# Shaping a minibinder against a DUF433 protein

We begin with a helical, 90-residue minibinder resting against a DUF433 domain-containing protein from Halobacteriales.

Starting design: MDEKEIEEFFEELLAAGDDEEKIDKIINKYGEEKFYKLQKRLVKRLAKKHAGDEEVLELLLEANQAVFDFMKTDSLDNIYRAIRKIRKIQ

Target: MAEIVSTPEVLGGKPRIEGRRIGVHQVVSLVVDGNLMPEEMAVRYDLELADIHRAITYYYDNPEEIRAVQKRRQENIENADPIRPEDLGIEPRDTADPKPRSDD

Computed backbone of the complex, before any changes:
């Protein structure tokens, strides 16, 4: 029976399923916020269904903690400014032309 | 100095390869935000070194995208993919 643990050396100390590098926030994002059924997640990640429900229960007992993890990741995503082809000296062949003015 | 830190970061990544514990240690050492910024600087440095080599530059774009996917998913498979692309350049 896996518990929910937090250890600094795995996932930066985020709450996770014991013995796995699968965080409660990942379960919440896929199952609670998304459309993945718990049974589908169990097959995809080779998890016991009970462990998925234990993670969801942890979220319902600690919603501010898990939402803070999600918020920090979303902020990191929004601030990431991913590299574009032109930043590396690659000319984007499909995007160099002036935009047509017909689609308003 | 930023250049020495980028070189140390690069050496750590190559040594870690697909070793989960070593990759987690690198991420914990820098934090996720700085990890991403360091890999961006590494990609840009390598792109300057390989200017005009479109095959290499595409690998570098893919490596940066893979690390961005890691930031979205927390899945280390994305980091392993990024390292494999960087290794093809060596």
């Amino acid at each position: 029976m896996a518990e929910i643990v937090s250890t600094p050396e795995v996932l930066g100390g985020k709450p996770r399923i014991e013995g796995r590098r699968i965080g409660v926030h990942q379960v919440v994002s896929l199952v609670v916020d998304g459309n993945l059924m718990p049974e589908e997640m169990a097959v995809r990640y080779d998890l016991e269904l009970a462990d998925i429900h234990r993670a969801i229960t942890y979220y319902y007992d600690n919603p501010e903690e898990i939402r803070a993890v999600q918020k920090r990741r979303q902020e990191n995503i929004e601030n990431a400014d991913p590299i574009r082809p032109e930043d590396l000296g690659i000319e984007p062949r499909d995007t160099a032309d002036p935009k047509p003015r017909s689609d308003d | 100095m930023d250049e020495k830190e980028i070189e140390e970061f690069f050496e750590e990544l190559l040594a870690a390869g697909d070793d989960e514990e070593k990759i987690d240690k690198i991420i914990n050492k820098y934090g996720e935000e700085k990890f991403y910024k360091l890999q961006k600087r590494l990609v840009k440095r390598l792109a300057k070194k390989h200017a005009g080599d479109e095959e290499v530059l595409e690998l570098l774009l893919e490596a940066n995208q893979a690390v961005f996917d890691f930031m979205k998913t927390d899945s280390l498979d994305n980091i392993y993919r990024a390292i494999r692309k960087i290794r093809k350049i060596q």

At one end of the interface, the binder's Asp24, Glu32 and Asp74 face a basic patch formed by the target's Lys14, Arg21 and Arg73. From there, the binder's third and fourth helices follow a target helix into the stretch carrying Ile83, Leu88 and Ile90.

Every structure here is a model, and every effect on binding is computed from such models rather than measured. Each design is compared with the parent sequence, meaning the best so far, and all changes are in the binder.

## 1. Met71Ile

Met71, in the fourth helix, touches the target's Asn76 and makes a backbone hydrogen bond to its Arg73. If Met71Ile is introduced, the predicted verdict for binding is improvement, and we carry it forward. Isoleucine keeps both contacts and adds the target's Ile77. A branched hydrophobic side chain may suit this spot better than flexible methionine.

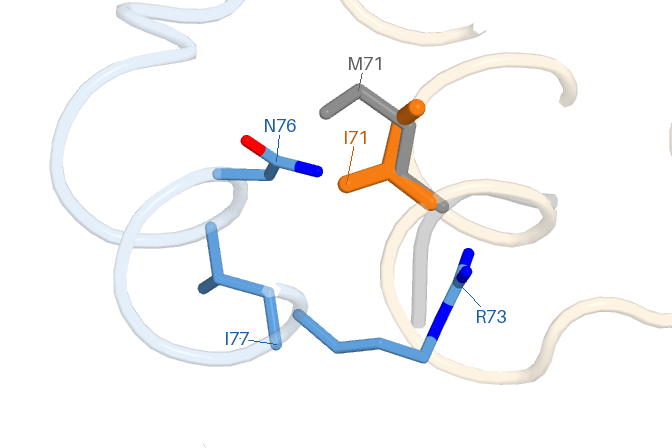
Met71Ile, with the old side chain gray, the new one orange, and target Arg73, Asn76 and Ile77 blue. Each close-up shows one of several predicted models, with close polar atoms joined by dashes; the discussion ignores those that don't recur across predictions.

## 2. Glu32Asp

Glu32, in the third helix, forms salt bridges with the target's Lys14 and Arg73. With Glu32Asp, the binder is predicted to hold the target far less firmly. Both bridges survive, so the contacts don't explain the drop.

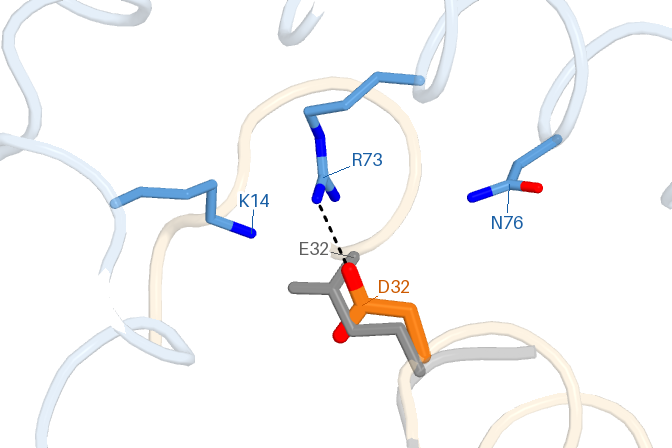
Glu32Asp beside target Lys14, Arg73 and Asn76.

## 3. Asp74Asn + Leu76Asp

The binder's loop residue Asp74 pairs with the whole basic patch, while its Leu76 leans on the target's Arg21. Following these changes, predicted binding is greatly reduced. The binder cannot be placed reliably. Neutralizing position 74 is a plausible cause, but neither change is tested alone.

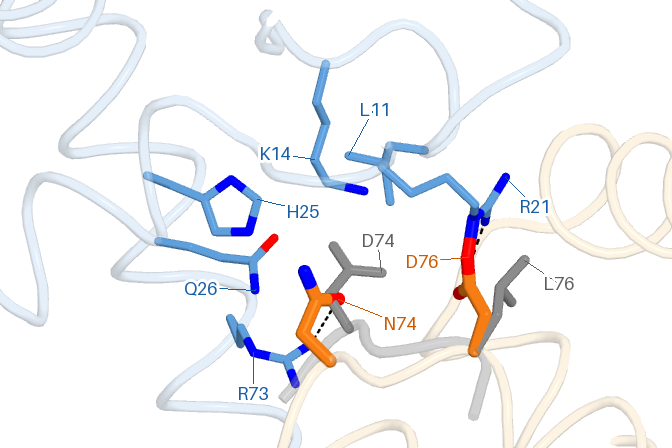
Asp74Asn + Leu76Asp near target Lys14, Arg21 and Arg73.

## 4. Ile27Val + Tyr36Leu + Ala47Met

Ile27 grazes the target's Arg21, Tyr36 meets its Ala80, and Ala47 its Leu88. When you put these changes into the binder, predicted affinity falls steeply. Leu36 adds the target's Ile77, Met47 keeps its partner, and Val27 makes no lasting contact. The binder also shifts, and its Leu61 leaves the target's Ile83, suggesting a disturbed overall fit.

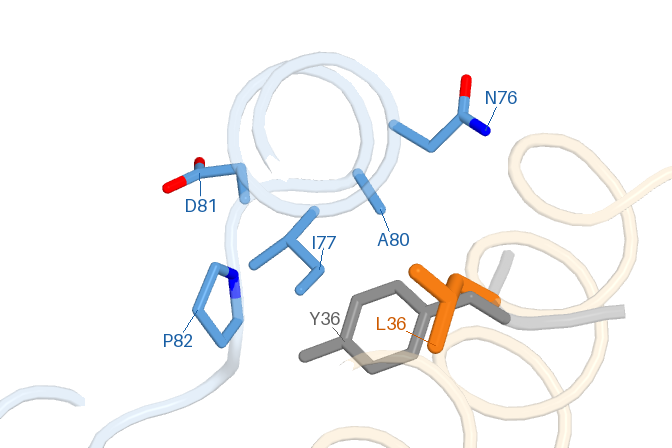
Tyr36Leu beside target Ile77, Ala80 and Pro82.

## 5. Lys40Glu

Lys40, in the third helix, hydrogen-bonds to the target's backbone at Ala80 and Asp81, pairs with that aspartate's charge, and touches its Ile83. The Lys40Glu variant is predicted to bind far worse. Of these contacts, only Ile83 remains. Glutamate cannot donate those hydrogen bonds and probably repels the aspartate.

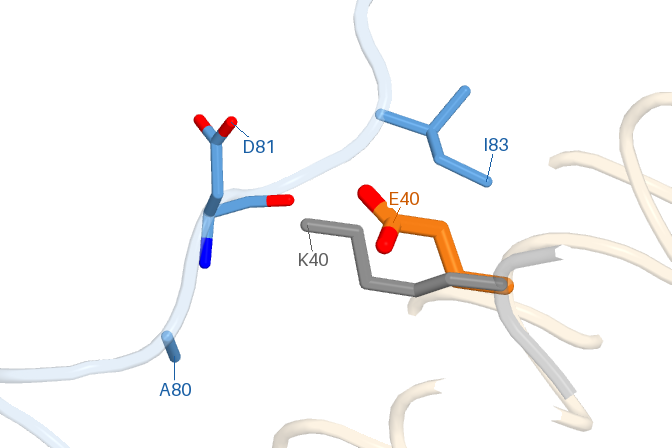
Lys40Glu beside target Ala80, Asp81 and Ile83.

## 6. Glu58Ala

Glu58, in the fourth helix, forms a salt bridge with the target's Arg93. What Glu58Ala does to predicted binding, relative to the parent sequence, is reduce it. Alanine loses the bridge and only brushes the target's Ile90. The cost may lie in giving up a long side chain, and not necessarily its charge.

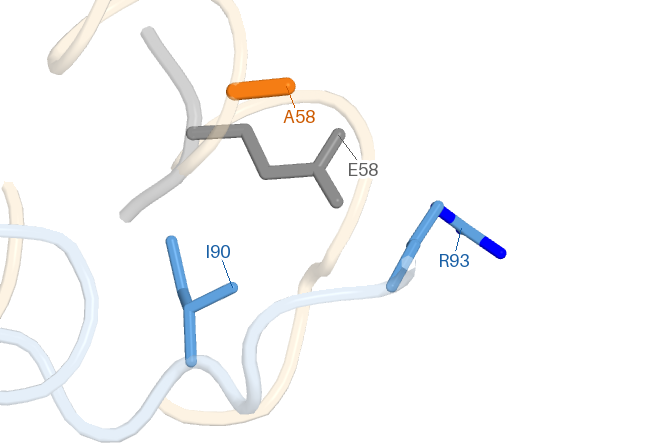
Glu58Ala beside target Ile90 and Arg93.

## 7. Leu57Phe + Ile71Tyr + Ser75Tyr

Leu57 rests on the target's Ile90, Ile71 on its Asn76 and Ile77, and Ser75 skims its Gln26. If these aromatic residues are introduced, the predicted verdict is severe impairment. Phe57 moves to the target's Leu88 and Gly89, Tyr71 loses its Asn76 contact, and Tyr75 reaches target Tyr45. The binder's Lys40 also loses its salt bridge, so the added bulk may unsettle other contacts.

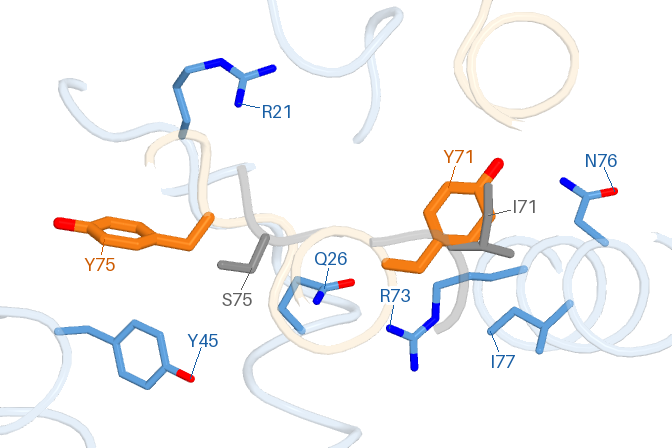
Ile71Tyr + Ser75Tyr near target Gln26, Tyr45, Asn76 and Ile77.

## 8. Glu20Arg + Phe68Met

Glu20 lies against the target's Arg21, and Phe68 nestles among its Ile77, Ala80 and Pro82. With this pair of changes, the binder is expected to hold far less firmly. No dependable arrangement emerges. Repulsion between arginines, loss of the ring, or both could be responsible.

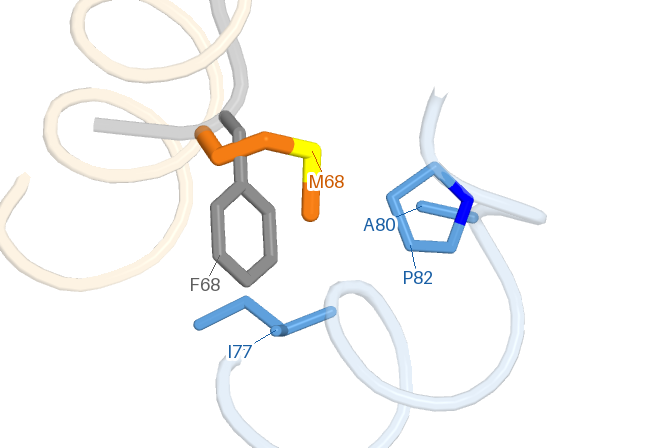
Phe68Met among target Ile77, Ala80 and Pro82.

## 9. Tyr36Phe

Here we remove just the hydroxyl from Tyr36, which sits against the target's Ala80. Following Tyr36Phe, predicted binding is reduced. The ring no longer keeps contact with the target, and the binder's Lys40 loses its hydrogen bond to that alanine. The hydroxyl may help keep this part of the third helix seated.

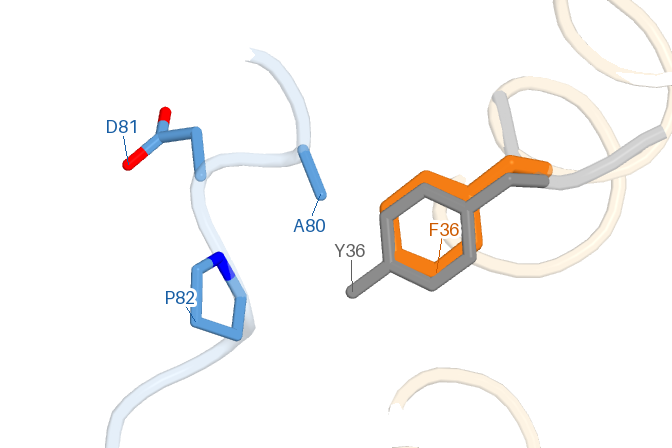
Tyr36Phe beside target Ala80, Asp81 and Pro82.

## 10. Glu20Lys + Tyr36Lys + Glu58Leu

These positions touch the target's Arg21, Ala80 and Arg93, respectively. When you put the changes into the binder, predicted affinity falls sharply. The modelled complex is too uncertain to show new contacts. Removing acids and adding lysines may sit badly with the target's basic residues.

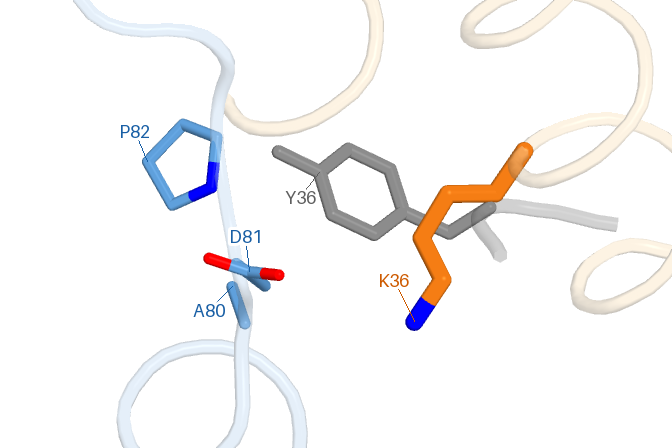
Tyr36Lys beside target Ala80, Asp81 and Pro82.

## 11. Asp24Ala + Ile71Gln + Asp74Gln

Asp24 pairs with the target's Arg21, Asp74 with the entire basic patch, and Ile71 covers the target's Asn76 and Ile77. This variant is predicted to bind far worse. Its placement is unresolved, though losing both acids from the patch is a reasonable suspect.

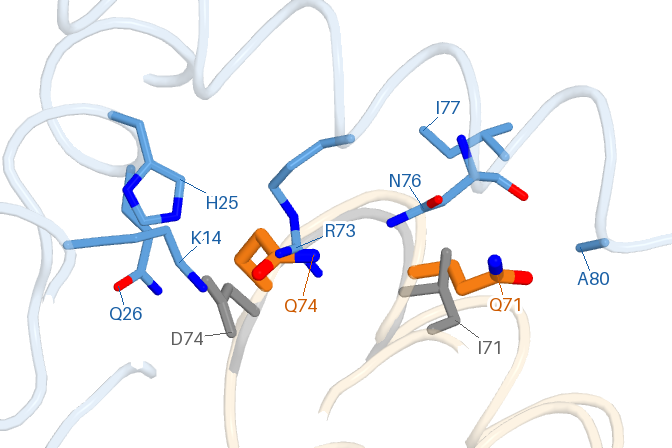
Asp74Gln + Ile71Gln, overlaid on the earlier design's pose, near target Lys14, Arg73 and Ile77.

## 12. Glu58Arg + Ile71Leu

Glu58 bridges to the target's Arg93, while Ile71 lies on its Asn76 and Ile77. What this variant does to predicted binding is improve it, and both changes join the parent sequence. Arg58 lies along the target's Ile90 and Arg93, despite the like charge, and hydrogen-bonds to its Glu91 backbone. Leu71 keeps only the backbone bond to target Arg73. The new contacts come from arginine, but we cannot credit either change alone.

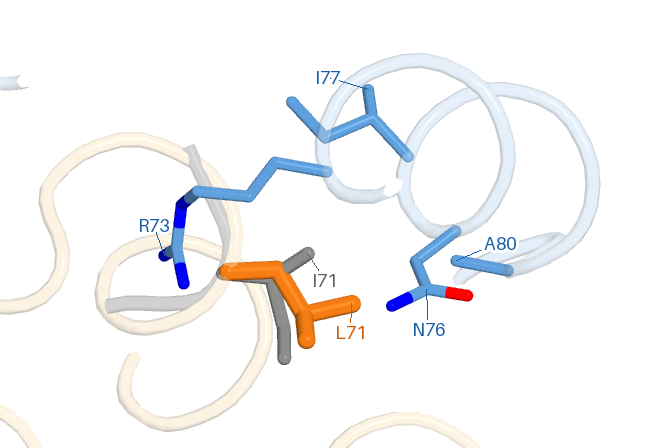
Ile71Leu beside target Arg73, Asn76 and Ile77.

## 13. Arg58Lys

Arg58, as we just saw, reaches the target's Ile90, Glu91 and Arg93. If Arg58Lys is introduced, the predicted verdict is essentially no change, so arginine stays. Lysine merely grazes target Ile90, while the binder's Ala47 picks up target Leu88. Arginine's particular contacts therefore seem dispensable.

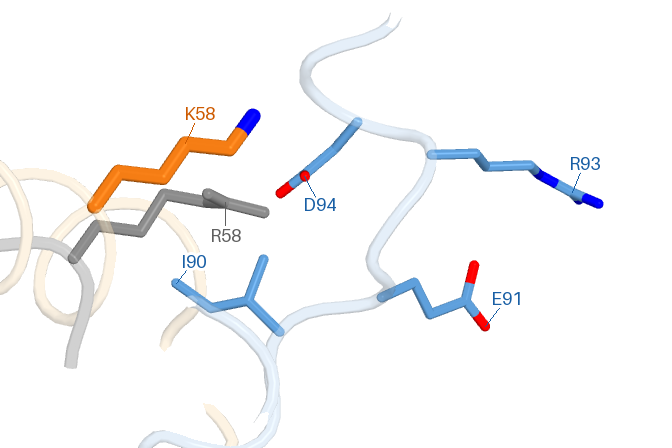
Arg58Lys beside target Ile90, Glu91 and Arg93.

## 14. Glu33His + Asn64Trp + Asp74Asn

Glu33 brushes the target's Asn76, Asn64 hydrogen-bonds to its Ile83 backbone, and Asp74 engages the basic patch. With these changes, the binder is predicted to hold far less firmly. We get no trustworthy placement. Position 74 has again lost its charge, though the bulky tryptophan could also interfere.

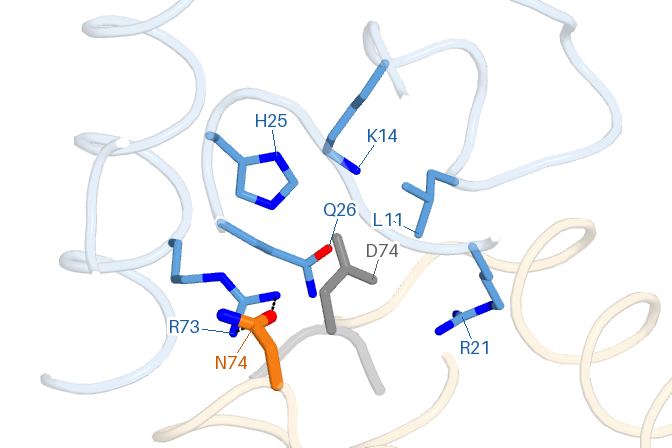
Asp74Asn among target Lys14, Arg21, His25 and Arg73.

## 15. Asp24Ser + Glu33Asp + Lys44Arg

Asp24 bonds to the target's Arg21 and Leu11 backbone, Glu33 skims its Asn76, and Lys44 rests on its Ile83. Following these changes, predicted binding is greatly reduced. Arg44 gains a salt bridge to target Asp87, and Asp33 settles against target Asn76. However, Ser24 hardly reaches target Arg21, and the binder's Asp74 loses its backbone bond there. Those losses may outweigh the gains.

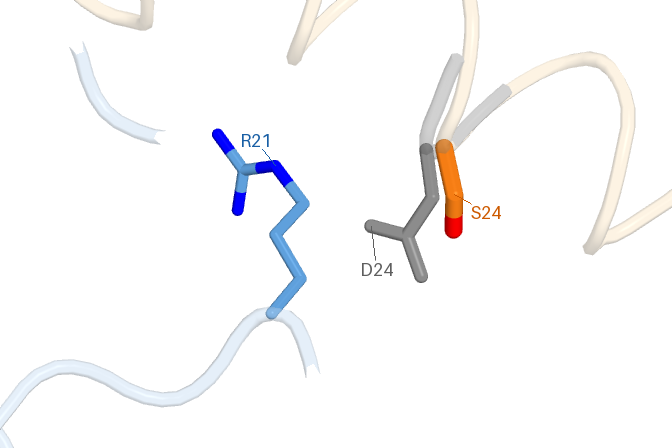
Asp24Ser beside target Arg21, with the old binder overlaid on the new pose.

## 16. Asp24Leu + Leu71Met

Asp24, in the second helix, pairs with the target's Arg21, and Leu71 makes a backbone bond to its Arg73. When you put both changes in, predicted affinity falls a long way. Leu24 still touches target Arg21 but cannot pair with it, and Met71 reaches target Asn76. The binder's Asp74 also loses its bridges to target Lys14 and Arg21, suggesting that the charged network weakens as a whole.

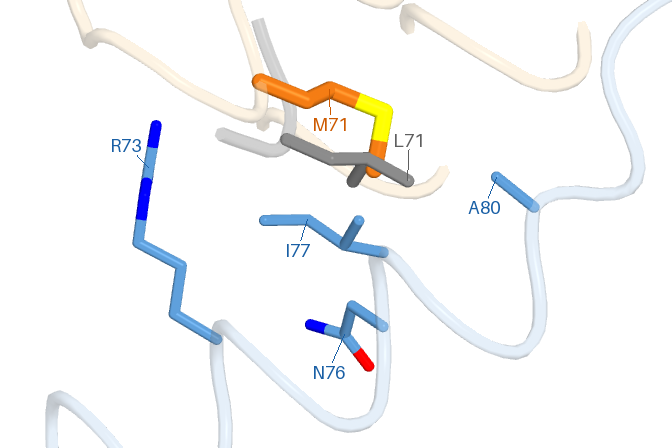
Leu71Met beside target Arg73, Asn76 and Ile77.

## 17. Asn28Ser + Glu54Gln + Asp74Glu

Asn28 hydrogen-bonds to the target's Pro8 backbone, Glu54 grazes its Ile90, and Asp74 sits in the basic patch. This variant is predicted to bind better and becomes the parent sequence.

Ser28 keeps the backbone bond, and Gln54 adds hydrogen bonds to the target's backbone at Gly89 and Glu91. Glu74 retains salt bridges to target Lys14 and Arg73, gives up the one to Arg21, and now touches the target's Leu11 and hydrogen-bonds to its Gln26. Glutamine's ability to donate hydrogen bonds and glutamate's longer reach may both help, but their effects are not separated.

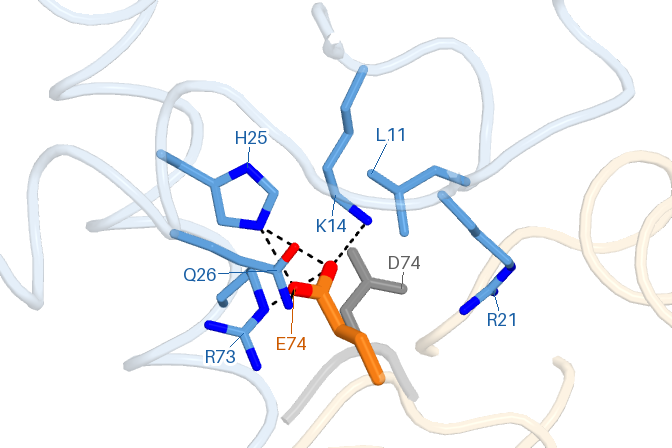
Asp74Glu among target Leu11, Lys14, Arg21, Gln26 and Arg73.

## 18. Ser75Asp

Ser75, in the binder's loop, lightly touches the target's Arg21. What Ser75Asp does to predicted binding is essentially nothing, so serine stays. Aspartate finds no stable partner, suggesting that simply adding an acid near the patch is not enough.

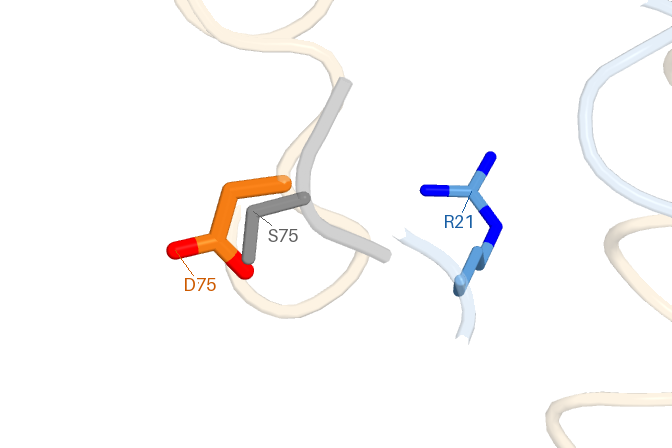
Ser75Asp beside target Arg21.

## What this target wants

The best sequence is design 17, which carries Asn28Ser + Glu54Gln + Glu58Arg + Met71Leu + Asp74Glu relative to the start. It is predicted to bind far better than the starting design, and its interface is modelled with confidence.

Final design: MDEKEIEEFFEELLAAGDDEEKIDKIISKYGEEKFYKLQKRLVKRLAKKHAGDQEVLRLLLEANQAVFDFLKTESLDNIYRAIRKIRKIQ

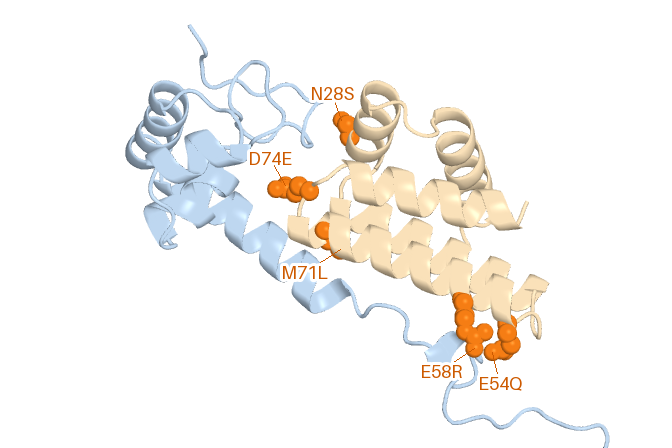
The final complex, with the target pale blue, the binder pale orange, and side chains that differ from the start as orange spheres.

The predictions favor acids at binder positions 24, 32 and 74, facing the target's basic patch. Position 32 prefers glutamate to aspartate, whereas 74 accommodates either. Every design that neutralizes 24 or 74 fares far worse, although each carries other changes too.

In the middle, they favor the binder's Lys40 and Tyr36, around the target's Ala80 and Asp81. The best design also keeps Phe68 against the target's Ile77 and Pro82, Asn64 bonded to the target's backbone, and the hydrophobic Val43, Ala47, Leu57 and Leu61 along the target's Ile83, Leu88 and Ile90. None of this latter group is tested alone. At binder position 71, branched isoleucine or leucine appears to fit.

At the far end, the favored designs offer long polar side chains to the target's loop around Ile90: glutamine at 54, and arginine or lysine at 58. The predictions argue against trimming 58 to alanine, reversing the charge at 40, or removing the hydroxyl at 36, and, more tentatively, against a basic residue at 20 or several new aromatic rings at once.